A phenylalanine beside a cluster of alanines stands out in the heavily charged helical site of our target, a phasin protein from Phyllobacteriaceae.

Target sequence: MTDWVAILKEQTATGDRMGREVPQMLANPDISEAQVKTLFSALEKQAEFVEKLRMALEKFGHDFSIIKAAERLEERYADLAASVAEKLKAMRG

Starting minibinder, 85 residues: DEELERMTEEEIDREIARLRKDPDAPKALKALLIRVQALLAALARRGDNSAAQKEKIARVRRFGRKIRKAYREVLRMIVDGDLNQ

Predicted structure:
Amino acid sequence: MTDWVAILKEQTATGDRMGREVPQMLANPDISEAQVKTLFSALEKQAEFVEKLRMALEKFGHDFSIIKAAERLEERYADLAASVAEKLKAMRG
Amino acid sequence: DEELERMTEEEIDREIARLRKDPDAPKALKALLIRVQALLAALARRGDNSAAQKEKIARVRRFGRKIRKAYREVLRMIVDGDLNQ
């Protein structure tokens, strides 16, 4: 039996770490365009994973507070990806 | 946000399609997503537990999911478009 809530807890911790690390990476003056593109792809894959996790939580009838936590994590990844895309645009400038 | 609160699934789909064609699609889609987030917060504050209110919240949540997906897709197009230059 898959423990979707345990997976969400792990993913929340990962999201917290990315929320700290992504801005630090983007502030690095030595970061390359290739590294920014790789970061975007990684954030995109994480967003897709969390979306599927939220869908599983909904499908198996988990409570509203858990589903809301998953939605907040989806939003966090979308915002991080947008920041990375903005950085890429500025670098191409 | 009375307009957004009364929208059907079909209406939000049409609005998203329109915004994807906007010259500044990421900004337009993010603005709509912020409106959805604000509406969800307002609905949560009402504390109404009626079936009608729960269905409204569920619908507005679905709007947010659709908009976020479109937003991510547009961001990917921007990143990819620059790869082919």

Nothing here is measured: all structures and effects on binding are a model's predictions. Each trial edits the working design, the best binder so far.

Problem: Binder Arg76 touches target Phe40, hydrogen-bonds to Ser41 and forms a salt bridge with Glu44. Would you say isoleucine in place of Arg76 pushes predicted affinity up or down?

Solution: Far down. Isoleucine rests against target Phe40 and Glu44, but makes neither polar link, which probably explains the loss.

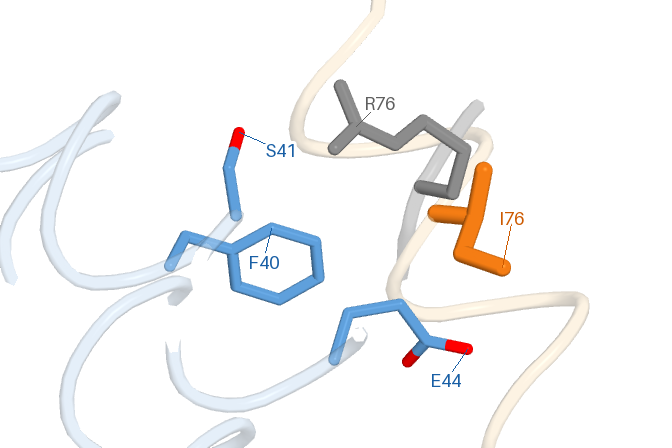
Isoleucine (orange) in place of Arg76 (gray), with target Phe40, Ser41 and Glu44 (blue). Only one of the repeated predictions is pictured each time, with dashes for its possible hydrogen bonds; the text goes by what most predictions agree on, which may be fewer bonds.

Problem: Binder Tyr71 lies against target Ala78. With alanine in place of Tyr71 as the only difference, would predicted binding remain the same?

Solution: Yes, roughly. Alanine makes no lasting contact, suggesting the ring is dispensable.

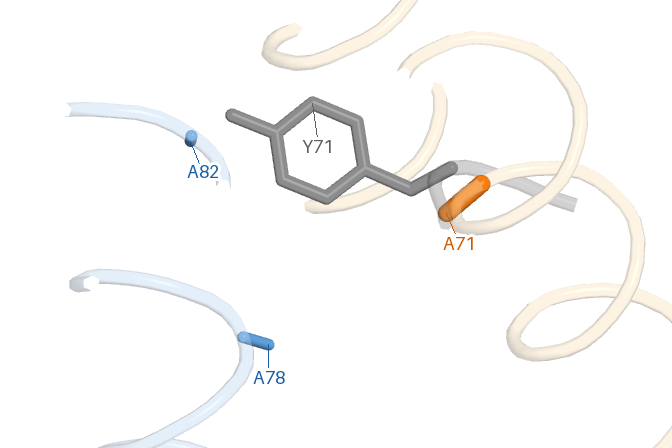
Alanine in place of Tyr71, with target Ala78 and Ala82.

Problem: Binder Leu83 has no regular partner. Should aspartate in place of Leu83 count as a downgrade?

Solution: No, the prediction is essentially a lateral move. Aspartate finds no partner either.

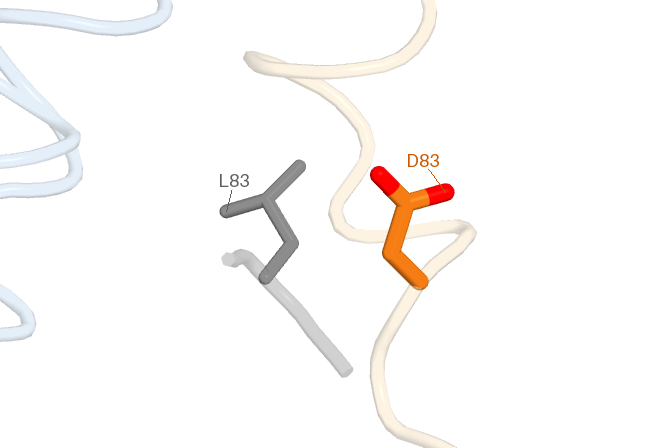
Aspartate in place of Leu83, binders superimposed, with no target residue nearby.

Problem: Binder Gln37 grazes target Glu75. Is glutamate in place of Gln37 expected to increase affinity?

Solution: No; little change is expected. The new acid sits near target Glu75, apparently without much penalty for the like charge.

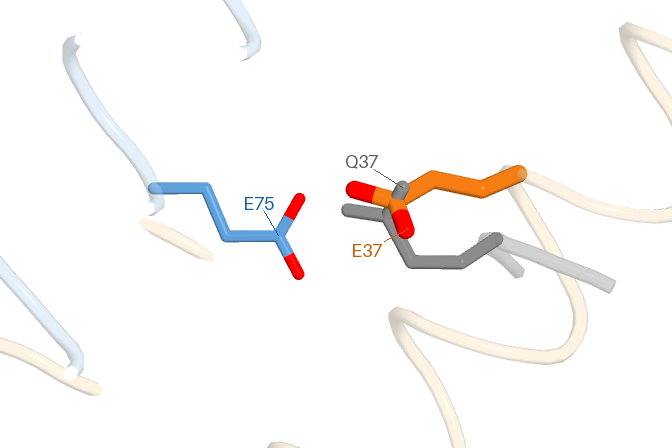
Glutamate in place of Gln37, with target Glu75.

Problem: Binder Arg61 touches target Phe64 and pairs with Glu71; binder Arg72 contacts target Ala47 and pairs with Glu51. Is valine in place of Arg61, with tyrosine in place of Arg72, harmful or helpful?

Solution: Harmful, the model says. Valine loses contact, while tyrosine lies on target Ala47 and Ala78. Either lost salt bridge could be responsible.

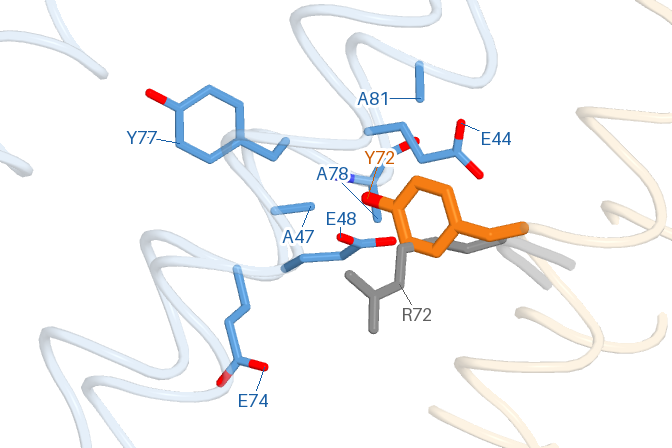
Tyrosine in place of binder Arg72, with target Ala47 and Ala78.

Problem: Binder Lys30 pairs with target Asp79, and binder Leu75 nestles among target Phe40, Ala81 and Ala82. Which way does serine in place of Lys30, with isoleucine in place of Leu75, push predicted affinity?

Solution: Sharply down. No reliable bound arrangement emerges, so contacts cannot tell us whether the lost charge or the altered branching matters.

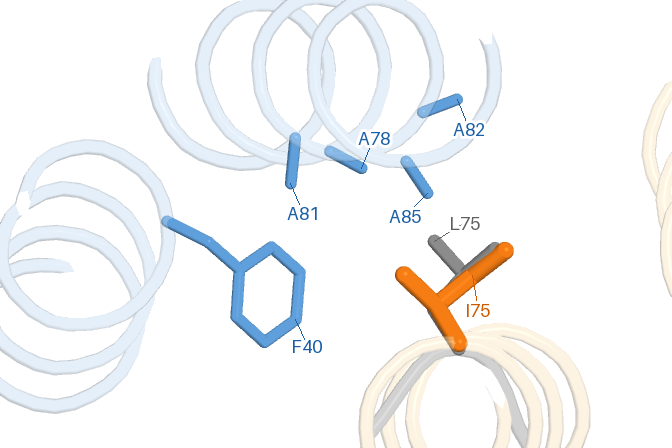
Isoleucine in place of Leu75, with target Phe40, Ala81 and Ala82.

Problem: Binder Arg65 pairs with target Glu58 and Glu71 but lies against positively charged Arg54. With only tyrosine in place of Arg65, would predicted binding hold steady?

Solution: Yes, about steady. Tyrosine touches all three and hydrogen-bonds to both glutamates; reduced repulsion may offset the lost salt bridges.

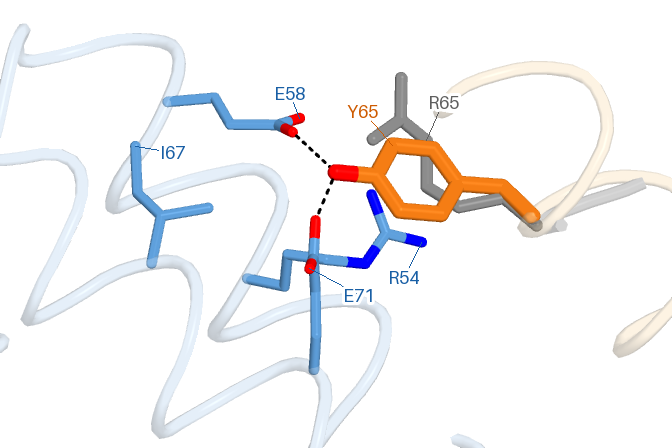
Tyrosine in place of Arg65, with target Arg54, Glu58 and Glu71.

Problem: Binder Leu83 still lacks a partner. Is tryptophan in place of Leu83 a downgrade?

Solution: No, a sideways step in the model. Even this large ring makes no lasting contact.

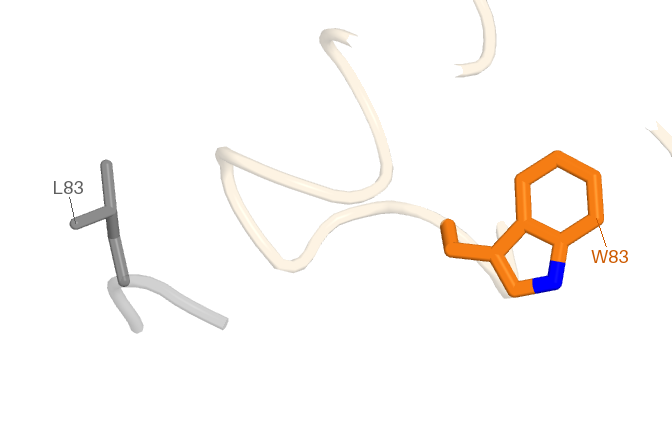
Tryptophan in place of Leu83, binders superimposed, with no target residue nearby.

Problem: Binder Leu75 touches target Phe40, Ala81 and Ala82. Should we expect higher affinity from proline in place of Leu75?

Solution: No; a decrease is expected. Proline keeps target Phe40 and Ala82 but loses Ala81, and probably strains the binder's helix.

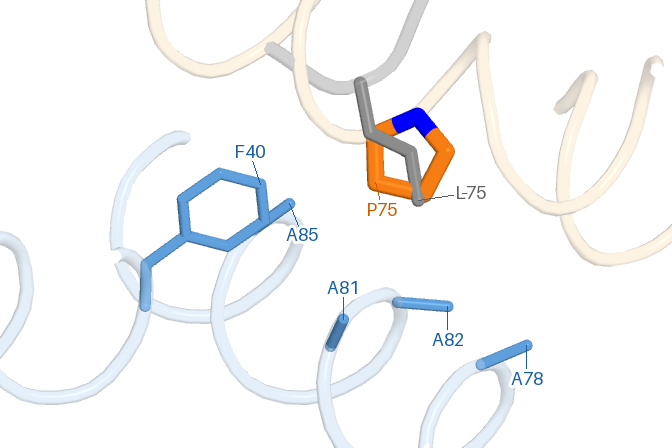
Proline in place of Leu75, with target Phe40, Ala81 and Ala82.

Problem: Binder Leu75 and Val79 share target Phe40, and the valine also reaches target Ala85 and Leu88. Does tyrosine in place of Leu75, with arginine in place of Val79, harm or help?

Solution: It harms predicted binding greatly. Both still touch target Phe40, and tyrosine hydrogen-bonds to target Glu86. Bulky polar groups may suit this nonpolar patch poorly, though neither edit is isolated.

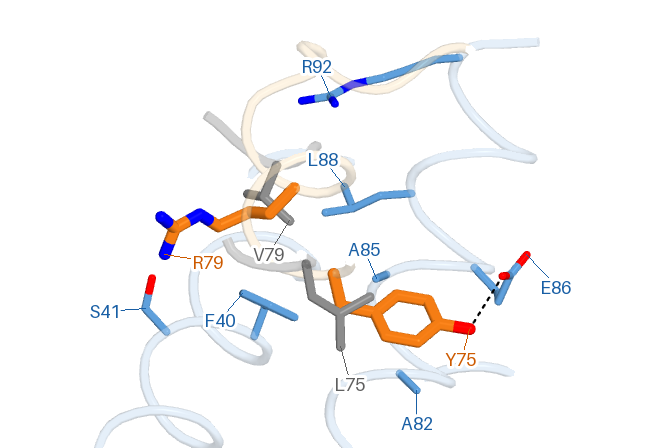
Tyrosine in place of Leu75 and arginine in place of Val79, with target Phe40, Glu86 and Leu88.

Problem: Binder Asp82 makes no lasting contact. In your view, does leucine in place of Asp82 move predicted affinity up or down?

Solution: Up, and the edit joins the working design. Leucine rests on target Leu88 and Lys89, with a backbone hydrogen bond to Arg92. Burying more nonpolar surface probably outweighs the contacts that binder Arg76 and Val79 give up.

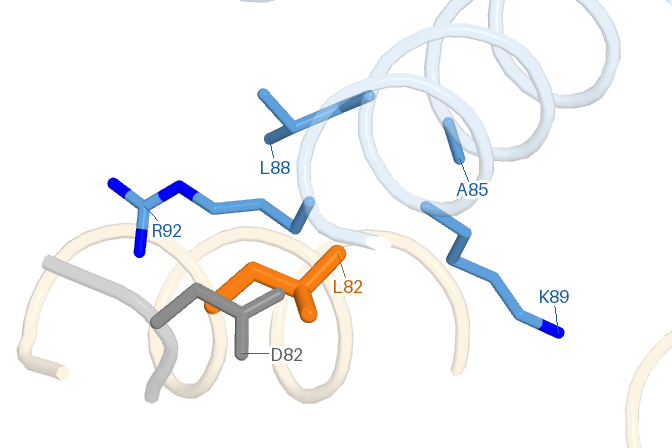
Leucine in place of Asp82, with target Leu88, Lys89 and Arg92.

Problem: Binder Arg72 touches target Ala47 and pairs with Glu51. If histidine in place of Arg72 were the only difference, would predicted binding stay the same?

Solution: No, it would fall steeply, and the model cannot place the binder reliably. Shorter and mostly neutral, histidine probably cannot sustain the salt bridge.

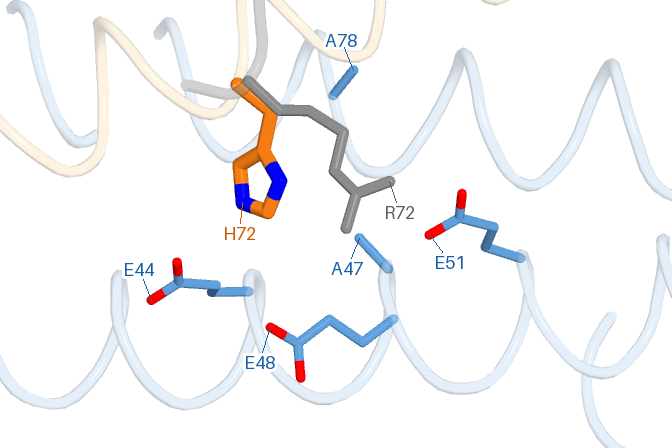
Histidine in place of binder Arg72, with target Ala47 and Glu51.

Problem: Binder Leu75 sits against target Phe40, and binder Arg76 pairs with target Glu44. Is phenylalanine in place of Leu75, with asparagine in place of Arg76, a downgrade?

Solution: Yes, a large predicted downgrade, with no trustworthy complex to inspect. Crowding, lost charge or both may be responsible.

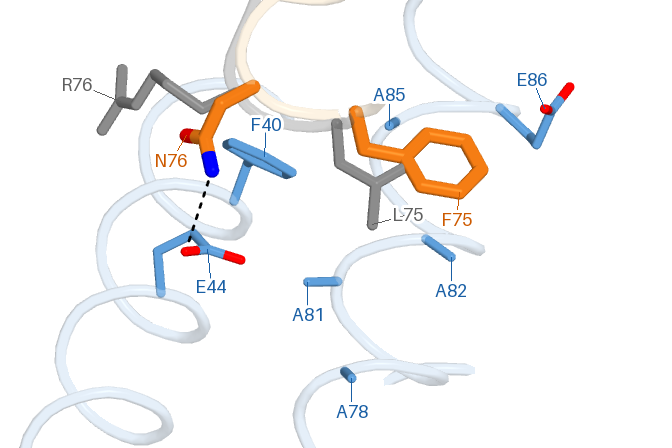
Phenylalanine in place of Leu75 and asparagine in place of Arg76, with target Phe40 and Glu44.

Problem: Binder Tyr71 touches target Ala78, while the binder's terminal Gln85 brushes target Arg92. Is tryptophan in place of Tyr71, with aspartate in place of Gln85, expected to raise affinity?

Solution: No; a large decrease is expected. Tryptophan spreads over target Ala78, Asp79 and Ala82, while aspartate finds no partner. These contacts do not explain the loss.

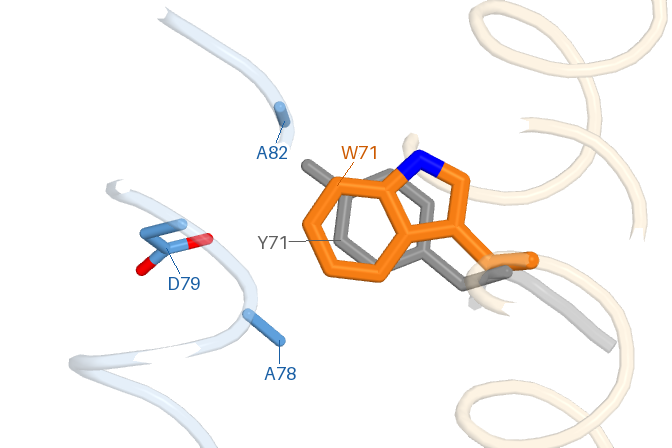
Tryptophan in place of Tyr71, with target Ala78, Asp79 and Ala82.

Problem: Binder Arg72 pairs with target Glu51, and binder Gln85 grazes target Arg92. Is glutamine in place of Arg72, with tyrosine in place of Gln85, harmful or helpful?

Solution: Very harmful, by prediction. Glutamine only skims target Ala47 and Ala78, tyrosine stays unengaged, and binder Leu82 loses its packing. The missing salt bridge may contribute, but so may the tyrosine.

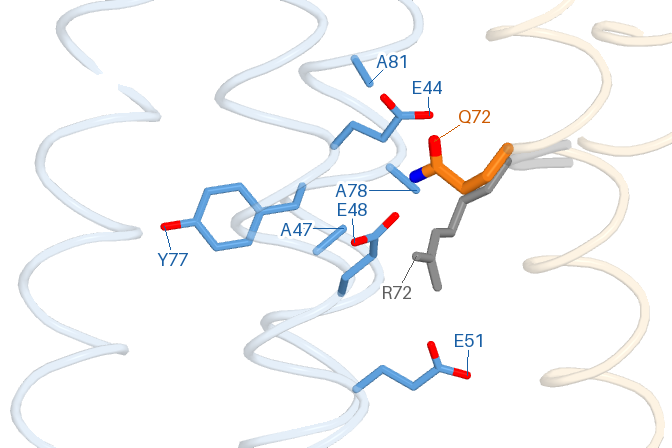
Glutamine in place of binder Arg72, with target Ala47, Glu51 and Ala78.

Problem: Binder Tyr71 rests on target Ala78. Would you say phenylalanine in place of Tyr71 sends predicted affinity up or down?

Solution: Neither direction, it seems. The ring touches target Ala78 and Ala82, and the hydroxyl appears unnecessary.

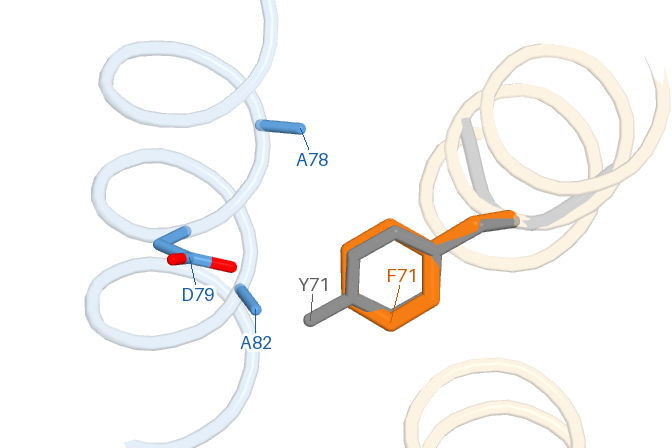
Phenylalanine in place of Tyr71, with target Ala78, Asp79 and Ala82.

Problem: Binder Ala41 has no regular partner. With just aspartate in place of Ala41, would predicted binding remain the same?

Solution: No, it would increase, and the working design takes this edit. Aspartate forms salt bridges with target Lys68 and Arg72, probably benefiting from a positive patch on a largely acidic face.

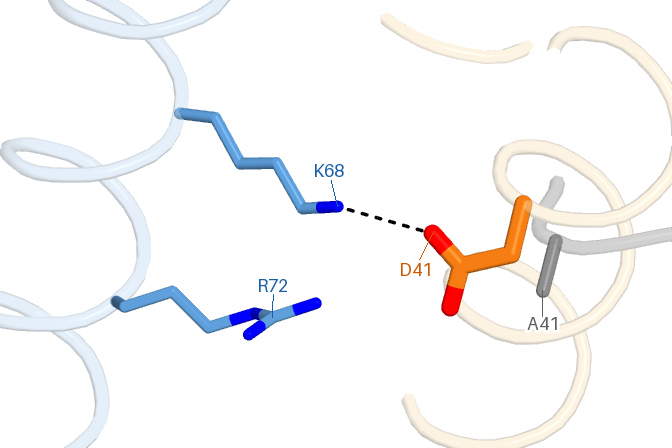
Aspartate in place of Ala41, with target Lys68 and Arg72.

Problem: Binder Gln85 only brushes target Arg92. Should tyrosine in place of Gln85, alone, be considered a downgrade?

Solution: Yes, a severe one in the model. The tyrosine gains a backbone hydrogen bond with target Lys89, while distant binder Arg68 loses its salt bridge to target Glu71. Local contacts offer no clear explanation.

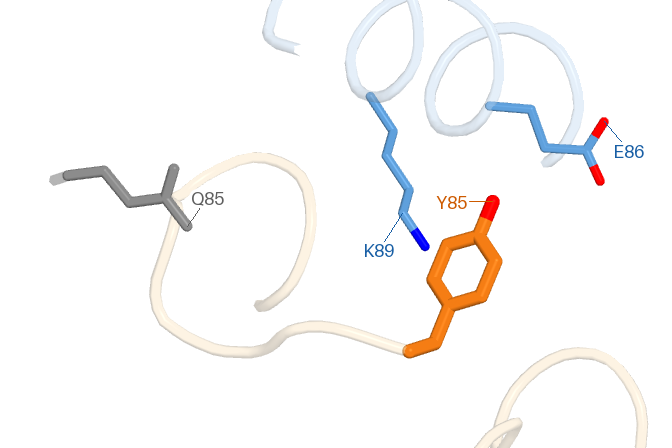
Tyrosine in place of Gln85, binders superimposed, with target Glu86 and Lys89.

Problem: Binder Gln37 now hydrogen-bonds to target Glu75; binder Arg65 pairs with target Glu58 beside Arg54. Is asparagine in place of Gln37, with alanine in place of Arg65, expected to increase affinity?

Solution: Yes, an increase is expected, and both edits stay. Asparagine hydrogen-bonds to target Arg72 and Glu75, alanine scarcely reaches target Arg54, and binder Ala44 and Ile57 settle onto target Phe64. Added contacts and relieved repulsion may both help; neither edit can take sole credit.

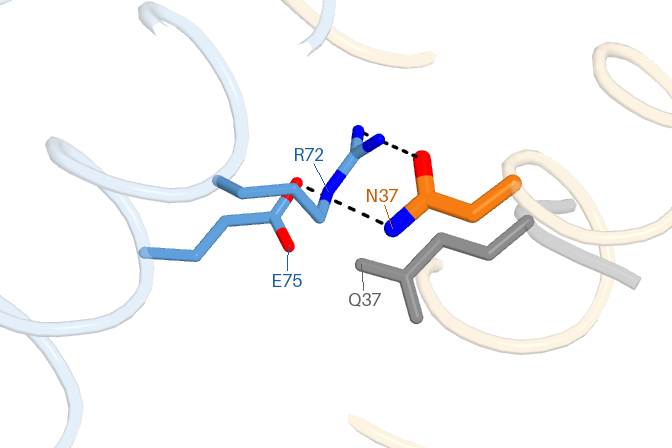
Asparagine in place of Gln37, with target Arg72 and Glu75.

The best design overall carries Asn37, Asp41, Ala65 and Leu82, and is predicted to bind far better than the start.

Final sequence: DEELERMTEEEIDREIARLRKDPDAPKALKALLIRVNALLDALARRGDNSAAQKEKIARVRRFGAKIRKAYREVLRMIVDGLLNQ

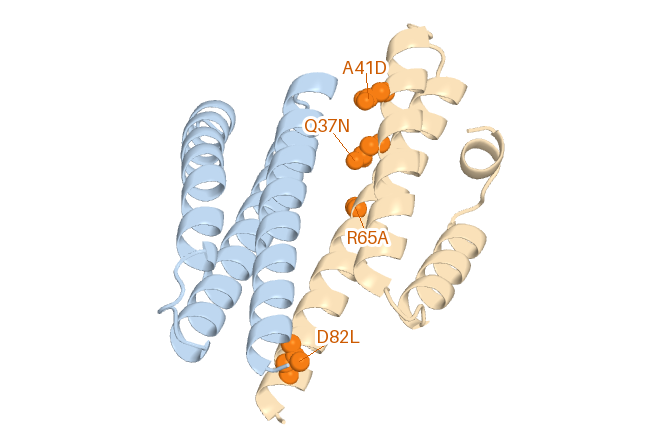
The final complex, target pale blue and binder pale orange, with side chains differing from the start as orange spheres.

What does this target want? The predictions favor medium-sized nonpolar side chains along its hydrophobic strip: binder Leu75 and Val79 against target Phe40, and binder Leu82 against target Leu88 and Lys89. They also favor locally matched charges, with binder Arg72 and Arg76 reaching target Glu51 and Glu44, and binder Asp41 facing target Lys68. Binder Asn37 and Ala65 are favored as a pair.

On the binder, position 83 tolerates aspartate or tryptophan, and position 71 alanine or phenylalanine, in the designs where they are tried. The predictions argue against removing the arginines at 72 and 76, placing proline at 75, or putting tyrosine at 85. Isoleucine or aromatic rings at 75 and arginine at 79 also look risky, although that evidence comes only from paired edits.